Q: The target is a DUF3168 domain-containing protein from Rhodobacterales.

Target sequence: MSHELRPFIELVKQVVETQLSPALVHNLSVKEDVDADGDPIFRIVVVFEAEKDRLDPDRVVGLARHLRNHLVESEDDWDESVLERFPIFSFMTAEEADAAA

Starting antibody Fv, numbered sequentially along each chain: VH: DVQLQESGPSLVKPSQTLSLTCSVTGDSIAGKFWSWIRKFPGNRLEYMGYVLSKSLKGYNPSLKSRISITRDTSKNQYYLDLNSVTTEDTATYYCANGELTYWGQGTLVTVSA VL: DIVLTQSPATLSVTPGNSVSLSCRASQSIGINLHWYQQKSHESPRLLIKYASFLRSGIPSRFRGRGRGTRFRLSINSVETEDFGMYFCQQAEKVPYTFGGGTKLEIK

Structure prediction before any mutation:
């Protein structure tokens, strides 16, 4: 993992934990990637502890928007290499992540 | 390349359940949001709802308890069920990914006696 | 629900001229607005994401601007393939909503 991504990863953690509260985030990974059109993205995988009644689906579906709104509001703090990439989220439970390992 | 394809009946009688399938190729549906949208005669688009998992789904309040969106990751498909349809549910139905970047071709469903 | 109002409802233009389409939101949506083109018998085609970001593969004559409640889509030097319906869509709040559309037609 590039050290230039550490501040961005910390921001992603903060946003995800805020929006998914009180659900627990078990792990989080961030990769630079491209989508099917070739547009630059961050591919973000969130591994969470599943408690059905604790997650608000509307907050989960809005994570990418919340993250990018924060980046836009503080754009002077971020390198263009961060600002040009769109966040794309995927989700799995800790159990699903263990089965994939 | 991500591709989505709607399938299901083109004609449904009033009071029945409209059931559609979206088949996704080029990407796994697991861990991501997937959507249904419909377009009424007269060019009005309505977002119907989304699904990520059994517990992570959301529906347009306008459809309330009539709608159900489900998925089957082993088939890489997700589904729309709309109960108690009326002629006002006549529309072209589209499946799309959560970001609404990739859309299926659409399927016209007519609700008629 | 967030209401999107598009204007004009119909816009007639001679190919080669430029146009601007308007979308107004009933409350602030930041930059969370997308623009779609839909031609007859086709699915919606995403043109602009997040108010101003041109999707890869979309011609550079398309440009989006706006923030908050007022957004515009510009098409410089309209080509014959550009005629059709244009919709804005907000992604600020579920349920996502669409504008009523602007029909771009040949003058």
């Amino acid at each position: 993992m590039s050290h230039e991504l550490r501040p961005f990863i910390e921001l992603v953690k903060q946003v995800v934990e805020t929006q998914l509260s009180p659900a627990l985030v078990h792990n989080l990974s961030v990769k630079e990637d491209v989508d099917a059109d070739g547009d630059p993205i961050f591919r973000i995988v969130v591994v969470f502890e599943a408690e059905k009644d604790r997650l608000d689906p509307d907050r989960v579906v809005g994570l990418a928007r919340h993250l990018r709104n924060h980046l836009v509001e503080s754009e002077d703090d971020w390198d263009e290499s961060v600002l040009e990439r769109f966040p794309i989220f995927s989700f799995m439970t800790a159990e699903e992540a263990d089965a994939a390992a | 390349d991500v591709q989505l394809q709607e399938s299901g009946p083109s004609l449904v009688k009033p009071s029945q359940t409209l059931s559609l399938t979206c088949s996704v190729t080029g990407d796994s549906i697991a861990g991501k949001f997937w959507s249904w949208i419909r377009k009424f005669p007269g060019n009005r688009l309505e977002y119907m709802g989304y699904v990520l998992s059994k517990s992570l789904k959301g529906y347009n309040p306008s459809l309330k308890s009539r709608i159900s969106i489900t998925r089957d990751t082993s088939k890489n498909q997700y589904y729309l069920d709309l109960n108690s349809v009326t002629t006002e549910d006549t529309a072209t139905y589209y499946c799309a990914n959560g970001e609404l970047t990739y859309w299926g071709q659409g399927t016209l469903v007519t609700v008629s006696a | 629900d967030i209401v999107l109002t598009q204007s004009p409802a119909t816009l007639s233009v001679t190919p080669g001229n430029s146009v601007s389409l308007s979308c107004r939101a009933s409350q602030s949506i930041g930059i969370n607005l997308h623009w779609y083109q839909q031609k007859s018998h086709e699915s919606p085609r995403l043109l602009i994401k997040y108010a101003s970001f041109l999707r890869s593969g979309i011609p550079s004559r398309f440009r989006g601007r706006g923030r908050g409640t007022r957004f515009r889509l510009s098409i410089n030097s309209v080509e014959t393939e550009d005629f059709g319906m244009y919709f804005c869509q907000q992604a600020e709040k579920v349920p996502y909503t669409f504008g009523g559309g602007t029909k771009l037609e040949i003058k």

A: The structures and the effects on binding are all computational predictions, and none has been tested by experiment.

Q: What does VL G30->R + VL R55->K do?

A: This mutant is expected to be a stronger binder and becomes the incumbent. VL R55 in CDR-L2 paired only with target D37, whereas lysine forms salt bridges with D35, D37 and D39, suiting that acidic cluster. In CDR-L1, arginine reaches target N69 where glycine had no steady partner. VL N32 loses its packing against target R65. Either substitution could supply the gain.

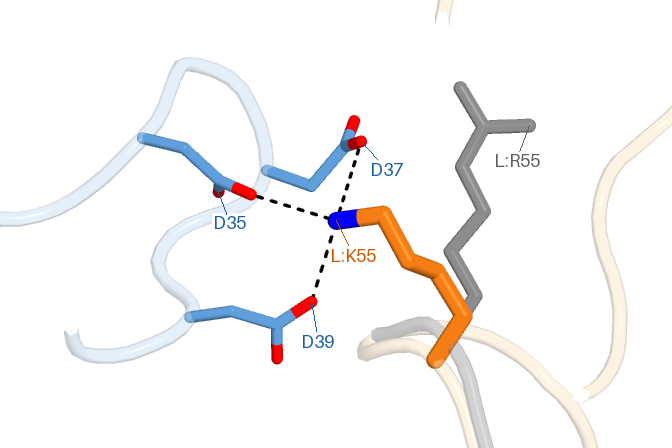
VL R55->K beside target D35, D37 and D39, with the old side chain gray, the new one orange and the target blue. In every panel, a dashed line is a polar contact in that particular model; the text follows the consensus of the predictions, so the two can differ.

Q: And VH Y50->F + VH S55->W + VH Y102->I?

A: Predicted binding is essentially unchanged, so the incumbent stays. Phenylalanine in CDR-H2 still lies against target P57 and V61 but lacks the hydroxyl that bonded to P57 and D58. Isoleucine in CDR-H3 gives up tyrosine's hydrogen bonds to target A36 and D37, and the tryptophan only grazes the target. Those bonds may be dispensable, or a new salt bridge from VL R30 to target E73 may help compensate.

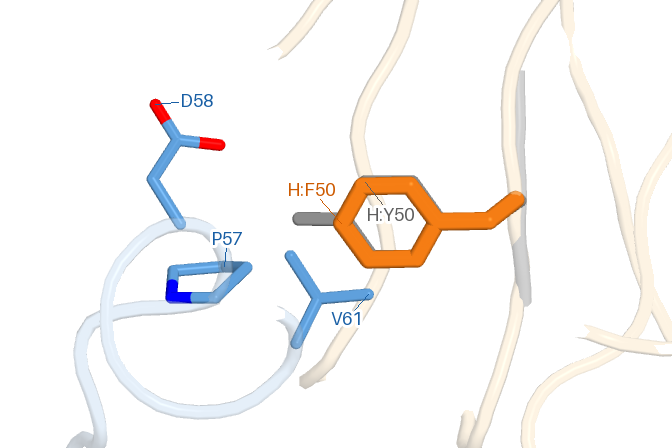
VH Y50->F with target P57, D58 and V61.

Q: How does VL S52->R + VL A91->T fare?

A: The calculation sees no real difference, and neither is kept. Threonine in CDR-L3 gains a backbone hydrogen bond to target R65, but the arginine in CDR-L2 only brushes target E75, without forming a salt bridge.

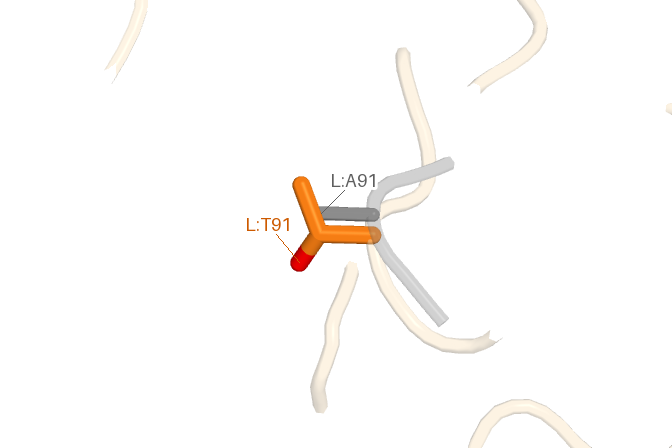
VL A91->T, with no target residue close enough to be drawn.

Q: What about VH K32->Y + VH Y50->W + VH L52->F?

A: That is a large predicted loss. Tyrosine in CDR-H1 adds a hydrogen bond to target R43 and packing against F89 and S90. Tryptophan keeps target P57 and V61 but loses the hydrogen bonds, and phenylalanine meets target F91 as leucine did. The contacts hardly explain so large a drop; the added aromatic bulk may crowd the site.

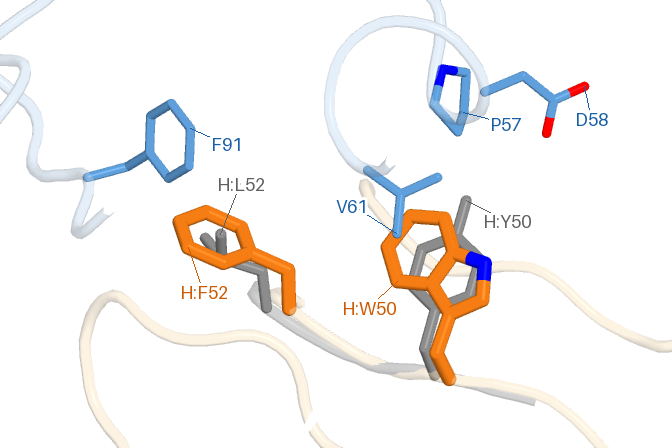
VH Y50->W + VH L52->F with target P57, D58, V61 and F91.

Q: What comes of VH G31->Y + VH Y102->F + VL R30->G?

A: It is a poorer predicted binder. VH position 31 keeps its main-chain hydrogen bond with target F91, and its new ring reaches M92 and E96. However, phenylalanine cannot hydrogen-bond to target A36 and D37, and glycine surrenders target N69. The lost contacts may outweigh the new ones.

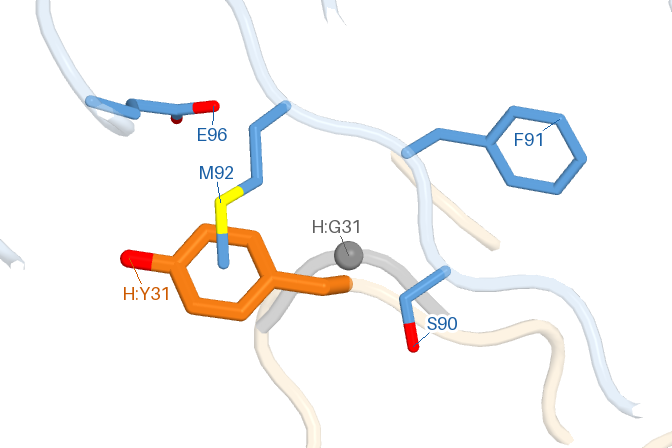
VH G31->Y with target S90, F91, M92 and E96.

Q: And VH F33->L + VH L52->F + VL E92->K?

A: The calculation strongly disfavors it. VH F33 in CDR-H1 spanned target V60, V61 and F91, while leucine reaches only V61, plausibly leaving that hydrophobic patch underfilled. VH Y50 also loses its bonds to target D58. VH F52 still meets target F91, and VL K92 keeps the backbone bond to target R65, though it brings a positive charge near that arginine.

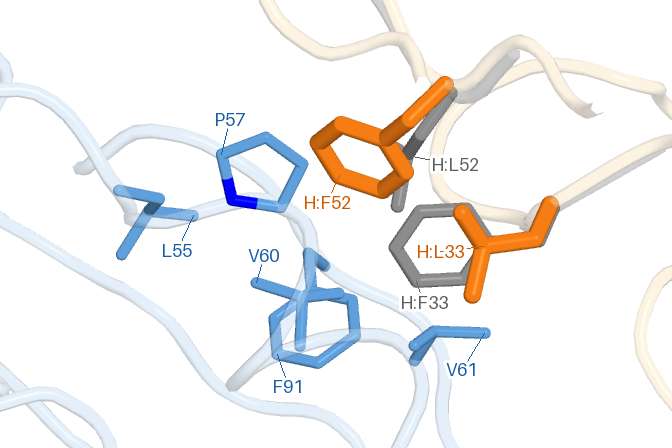
VH F33->L + VH L52->F with target L55, P57, V60, V61 and F91.

Q: What happens with VH L52->Y + VH E99->K?

A: It is expected to be a much weaker binder, and its position on the target is too uncertain to read new contacts. Previously, the leucine rested against target F91 and the CDR-H3 glutamate grazed I88. Either the larger ring or the charge reversal could be responsible.

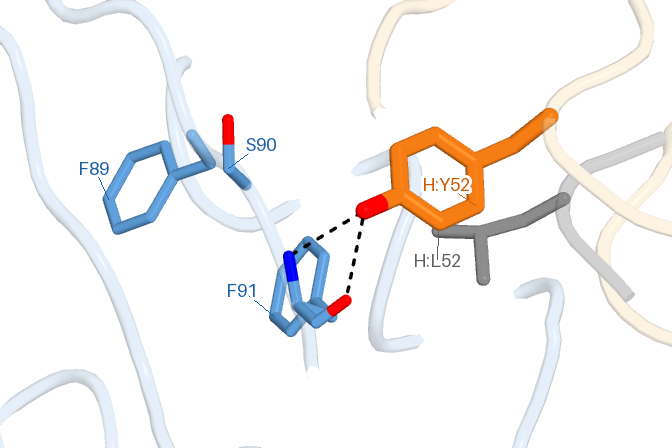
VH L52->Y with target F89, S90 and F91.

Q: How about VH G31->D + VH Y50->T + VH Y102->M?

A: This is a large predicted loss, with no reliably modeled complex. It removes the tyrosines that engaged target P57, D58 and V61 at one site and A36 and D37 at another, and puts a charge where glycine bonded to target F91. Their separate effects are unknown.

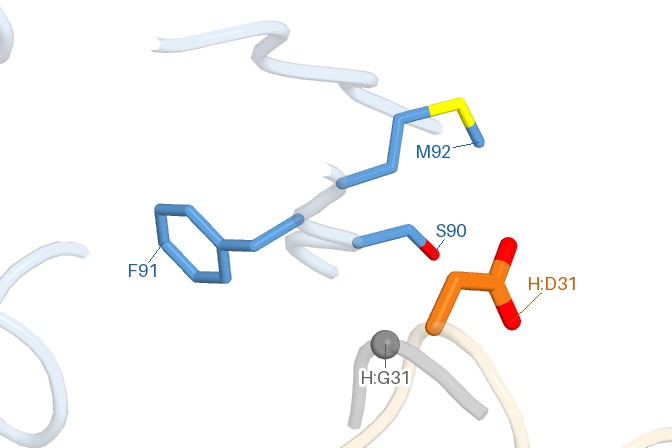
VH G31->D with target S90, F91 and M92.

Q: What does VH K57->V + VL I31->T give?

A: A predicted gain, and both pass into the new incumbent. Valine in CDR-H2 skims target P57 as lysine did. Isoleucine in CDR-L1 lightly touched target R68, N69 and V72, and the smaller, more polar threonine only brushes V72. These marginal contacts do not explain the improvement.

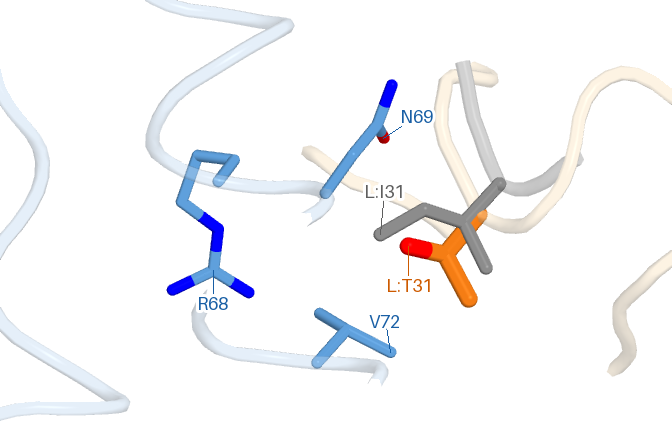
VL I31->T with target R68, N69 and V72.

Q: And VH V57->T + VL E92->Q + VL K93->Y?

A: Predicted binding stays level, so none is adopted. In CDR-L3, glutamine keeps the backbone bond to target R65 and adds a hydrogen bond to N69, while tyrosine loses lysine's faint contact with R65. VH position 57 remains at the fringe of target P57.

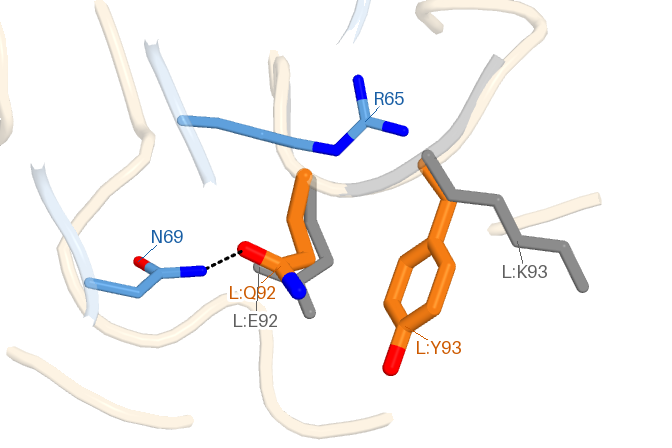
VL E92->Q + VL K93->Y with target R65 and N69.

Q: What about VH S55->E + VH G98->N + VL A91->T?

A: The calculation favors this mutant, and it takes over as the incumbent. Threonine again makes the backbone bond to target R65. Glutamate in CDR-H2 and asparagine in CDR-H3 lightly touch target P57 and V61 respectively, where neither predecessor had a steady contact. Since the threonine appeared earlier without a gain, the VH substitutions may matter, alone or together with it.

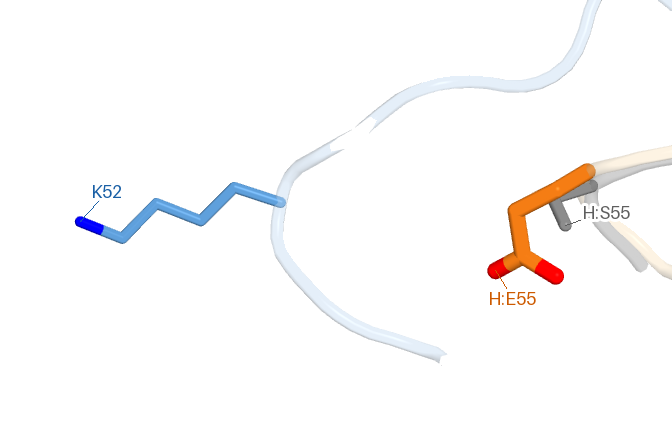
VH S55->E with target K52.

Q: How does VL S56->H + VL T91->D compare?

A: It is predicted to bind about as well, and the incumbent stands. Histidine in CDR-L2 loses serine's hydrogen bond to the target D37 backbone, but lies against D37 and G38 and keeps its own backbone bond to D39. Aspartate preserves the backbone bond to target R65, which VL Y96 now also engages. Main-chain bonds need no particular side chain, which may explain the tolerance.

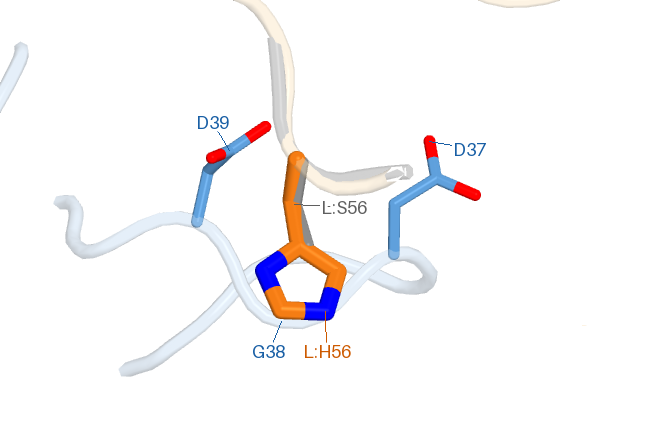
VL S56->H with target D37, G38 and D39.

Q: And VH L56->P + VL S56->A?

A: This one is expected to be a weaker binder. Proline in CDR-H2 retains target L55 and P57 but no longer reaches V60, and may constrain the loop. Alanine keeps the backbone bond to target D39 but loses the bond to D37, and VH Y102 stops packing against D37. Both regions may be loosened.

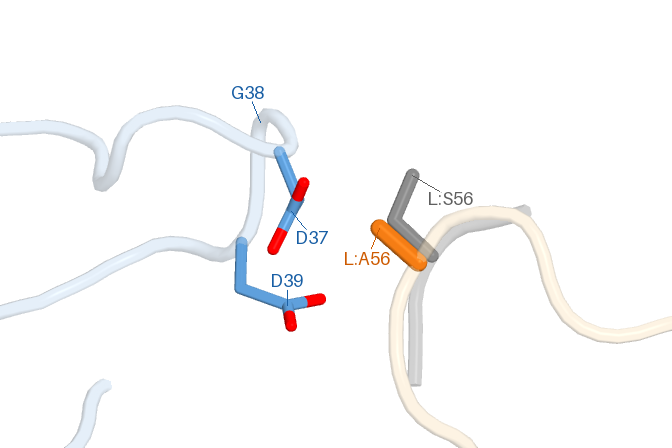
VL S56->A with target D37, G38 and D39.

Q: What is the effect of VH Y50->L + VL F53->K?

A: It is a far poorer predicted binder. Leucine holds only target V61, losing P57 and D58. VL F53 in CDR-L2 lay against target E84 and F86, whereas lysine merely approaches the like-charged R68. Framework residue VL K49 also loses its salt bridge to target D39. Losing aromatic packing at both sites is a plausible cause.

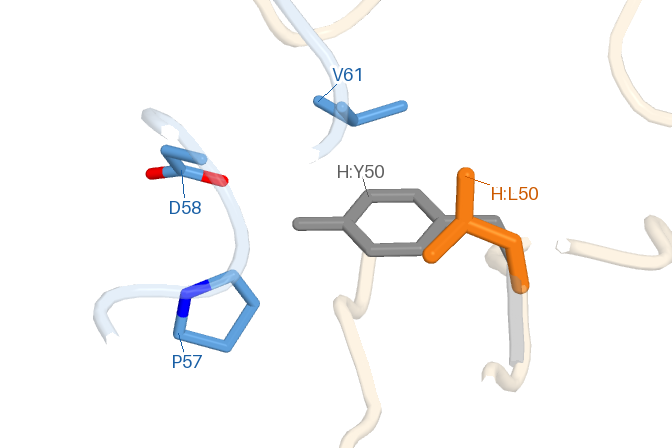
VH Y50->L with target P57, D58 and V61.

Q: What about VH L52->I + VH E99->T + VL S56->H?

A: The calculation disfavors it. Isoleucine meets target V60 instead of F91, and the shorter threonine nearly loses glutamate's packing against target I88. Histidine makes the same contacts as in the earlier neutral mutant, so suspicion falls on the VH pair.

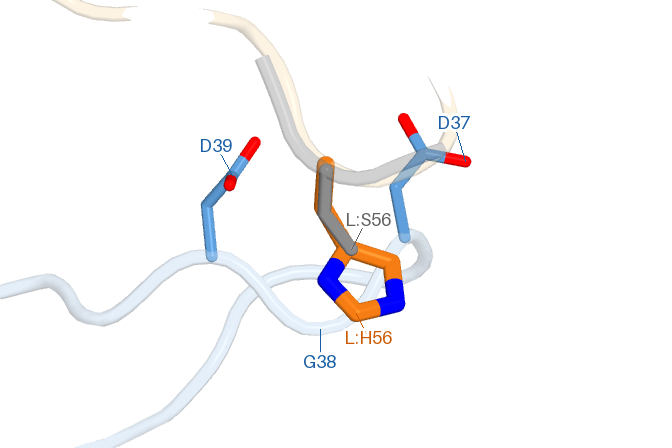
VL S56->H with target D37, G38 and D39.

Q: And VH Y102->R + VL R30->K?

A: There is no appreciable predicted change, and neither is retained. Arginine trades tyrosine's packing and hydrogen bonds at target A36 and D37 for a salt bridge with D37, a reasonable match for this acidic loop. Lysine keeps target N69 but loses the salt bridge to E73, while VL E92 gains a hydrogen bond to N69.

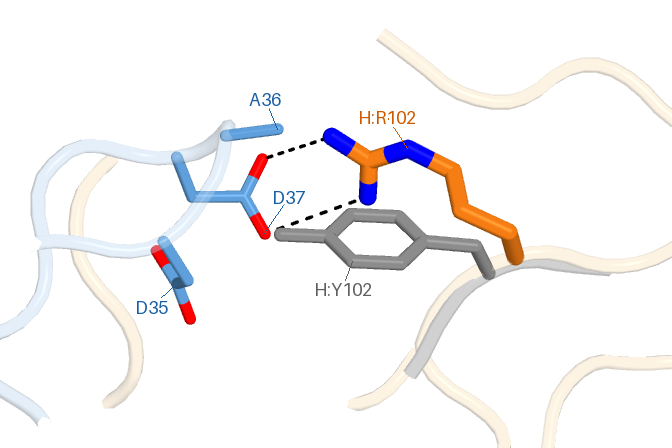
VH Y102->R with target D35, A36 and D37.

Q: How does VH Y50->W + VL Y50->W do?

A: It brings a predicted loss. The VH tryptophan covers target P57 and V61 without tyrosine's hydrogen bonds. The VL tryptophan, in CDR-L2, adds target P87 to R68 and F86. Elsewhere, VH Y102 loses target D37 and VL K49 loses D39, suggesting that the larger rings shift the antibody at the acidic loop.

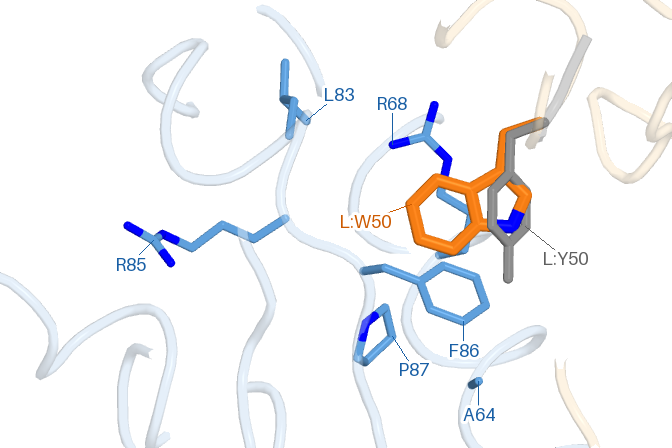
VL Y50->W with target A64, R68, L83, R85, F86 and P87.

Q: And VH G31->D + VH F33->I?

A: This mutant is expected to be a weaker binder. Aspartate keeps the main-chain bond with target F91 and adds contact with S90. Isoleucine reaches target V61 and F91 but, like the earlier leucine, misses V60. Incomplete coverage of the patch fits both results, though neither substitution is seen alone.

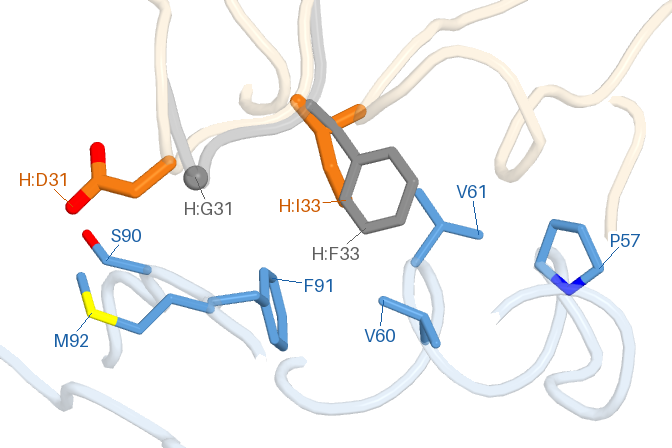
VH G31->D + VH F33->I with target P57, V60, V61, S90, F91 and M92.

Q: Which design is best overall?

A: The incumbent carrying VH S55->E + VH K57->V + VH G98->N + VL G30->R + VL I31->T + VL R55->K + VL A91->T. It is a far better predicted binder than the start, with a confidently modeled interface.

Its sequence: VH: DVQLQESGPSLVKPSQTLSLTCSVTGDSIAGKFWSWIRKFPGNRLEYMGYVLSKELVGYNPSLKSRISITRDTSKNQYYLDLNSVTTEDTATYYCANNELTYWGQGTLVTVSA VL: DIVLTQSPATLSVTPGNSVSLSCRASQSIRTNLHWYQQKSHESPRLLIKYASFLKSGIPSRFRGRGRGTRFRLSINSVETEDFGMYFCQQTEKVPYTFGGGTKLEIK

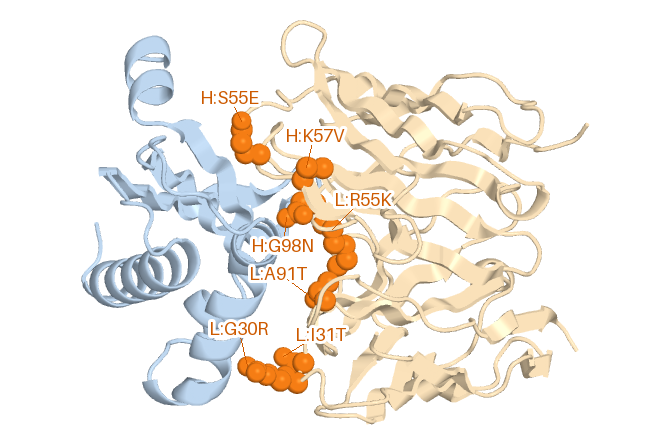
The final complex, with the target pale blue, the binder pale orange and the side chains that differ from the start as orange spheres.

Q: What does this target want from a binder?

A: With the caution that substitutions always come in groups, the predictions favor a closely fitted hydrophobic surface over target L55, P57, V60, V61 and F91. That means phenylalanine at VH 33, leucines at VH 52 and 56, and tyrosine, or possibly phenylalanine, at VH 50. VH G31 bonds to the target F91 backbone, and VH E99 rests against target I88.

They also favor aromatic VL Y50 and F53 against target F86, and lysines at VL 49 and 55 facing the acidic D35, D37 and D39 cluster. VL S56 and VH Y102 add hydrogen bonds there, but appear more replaceable. Along the target helix bearing R65, N69 and E73, the preferred design uses VL R30, VL N32 and the backbones of VL 91 and 92.

The predictions argue against aliphatic replacements at VH 33, tryptophan or nonaromatic residues at VH 50, and aromatic rings at VH 52. They also caution against proline at VH 56 and lysine at VL 53. Extra contacts alone do not ensure a predicted gain.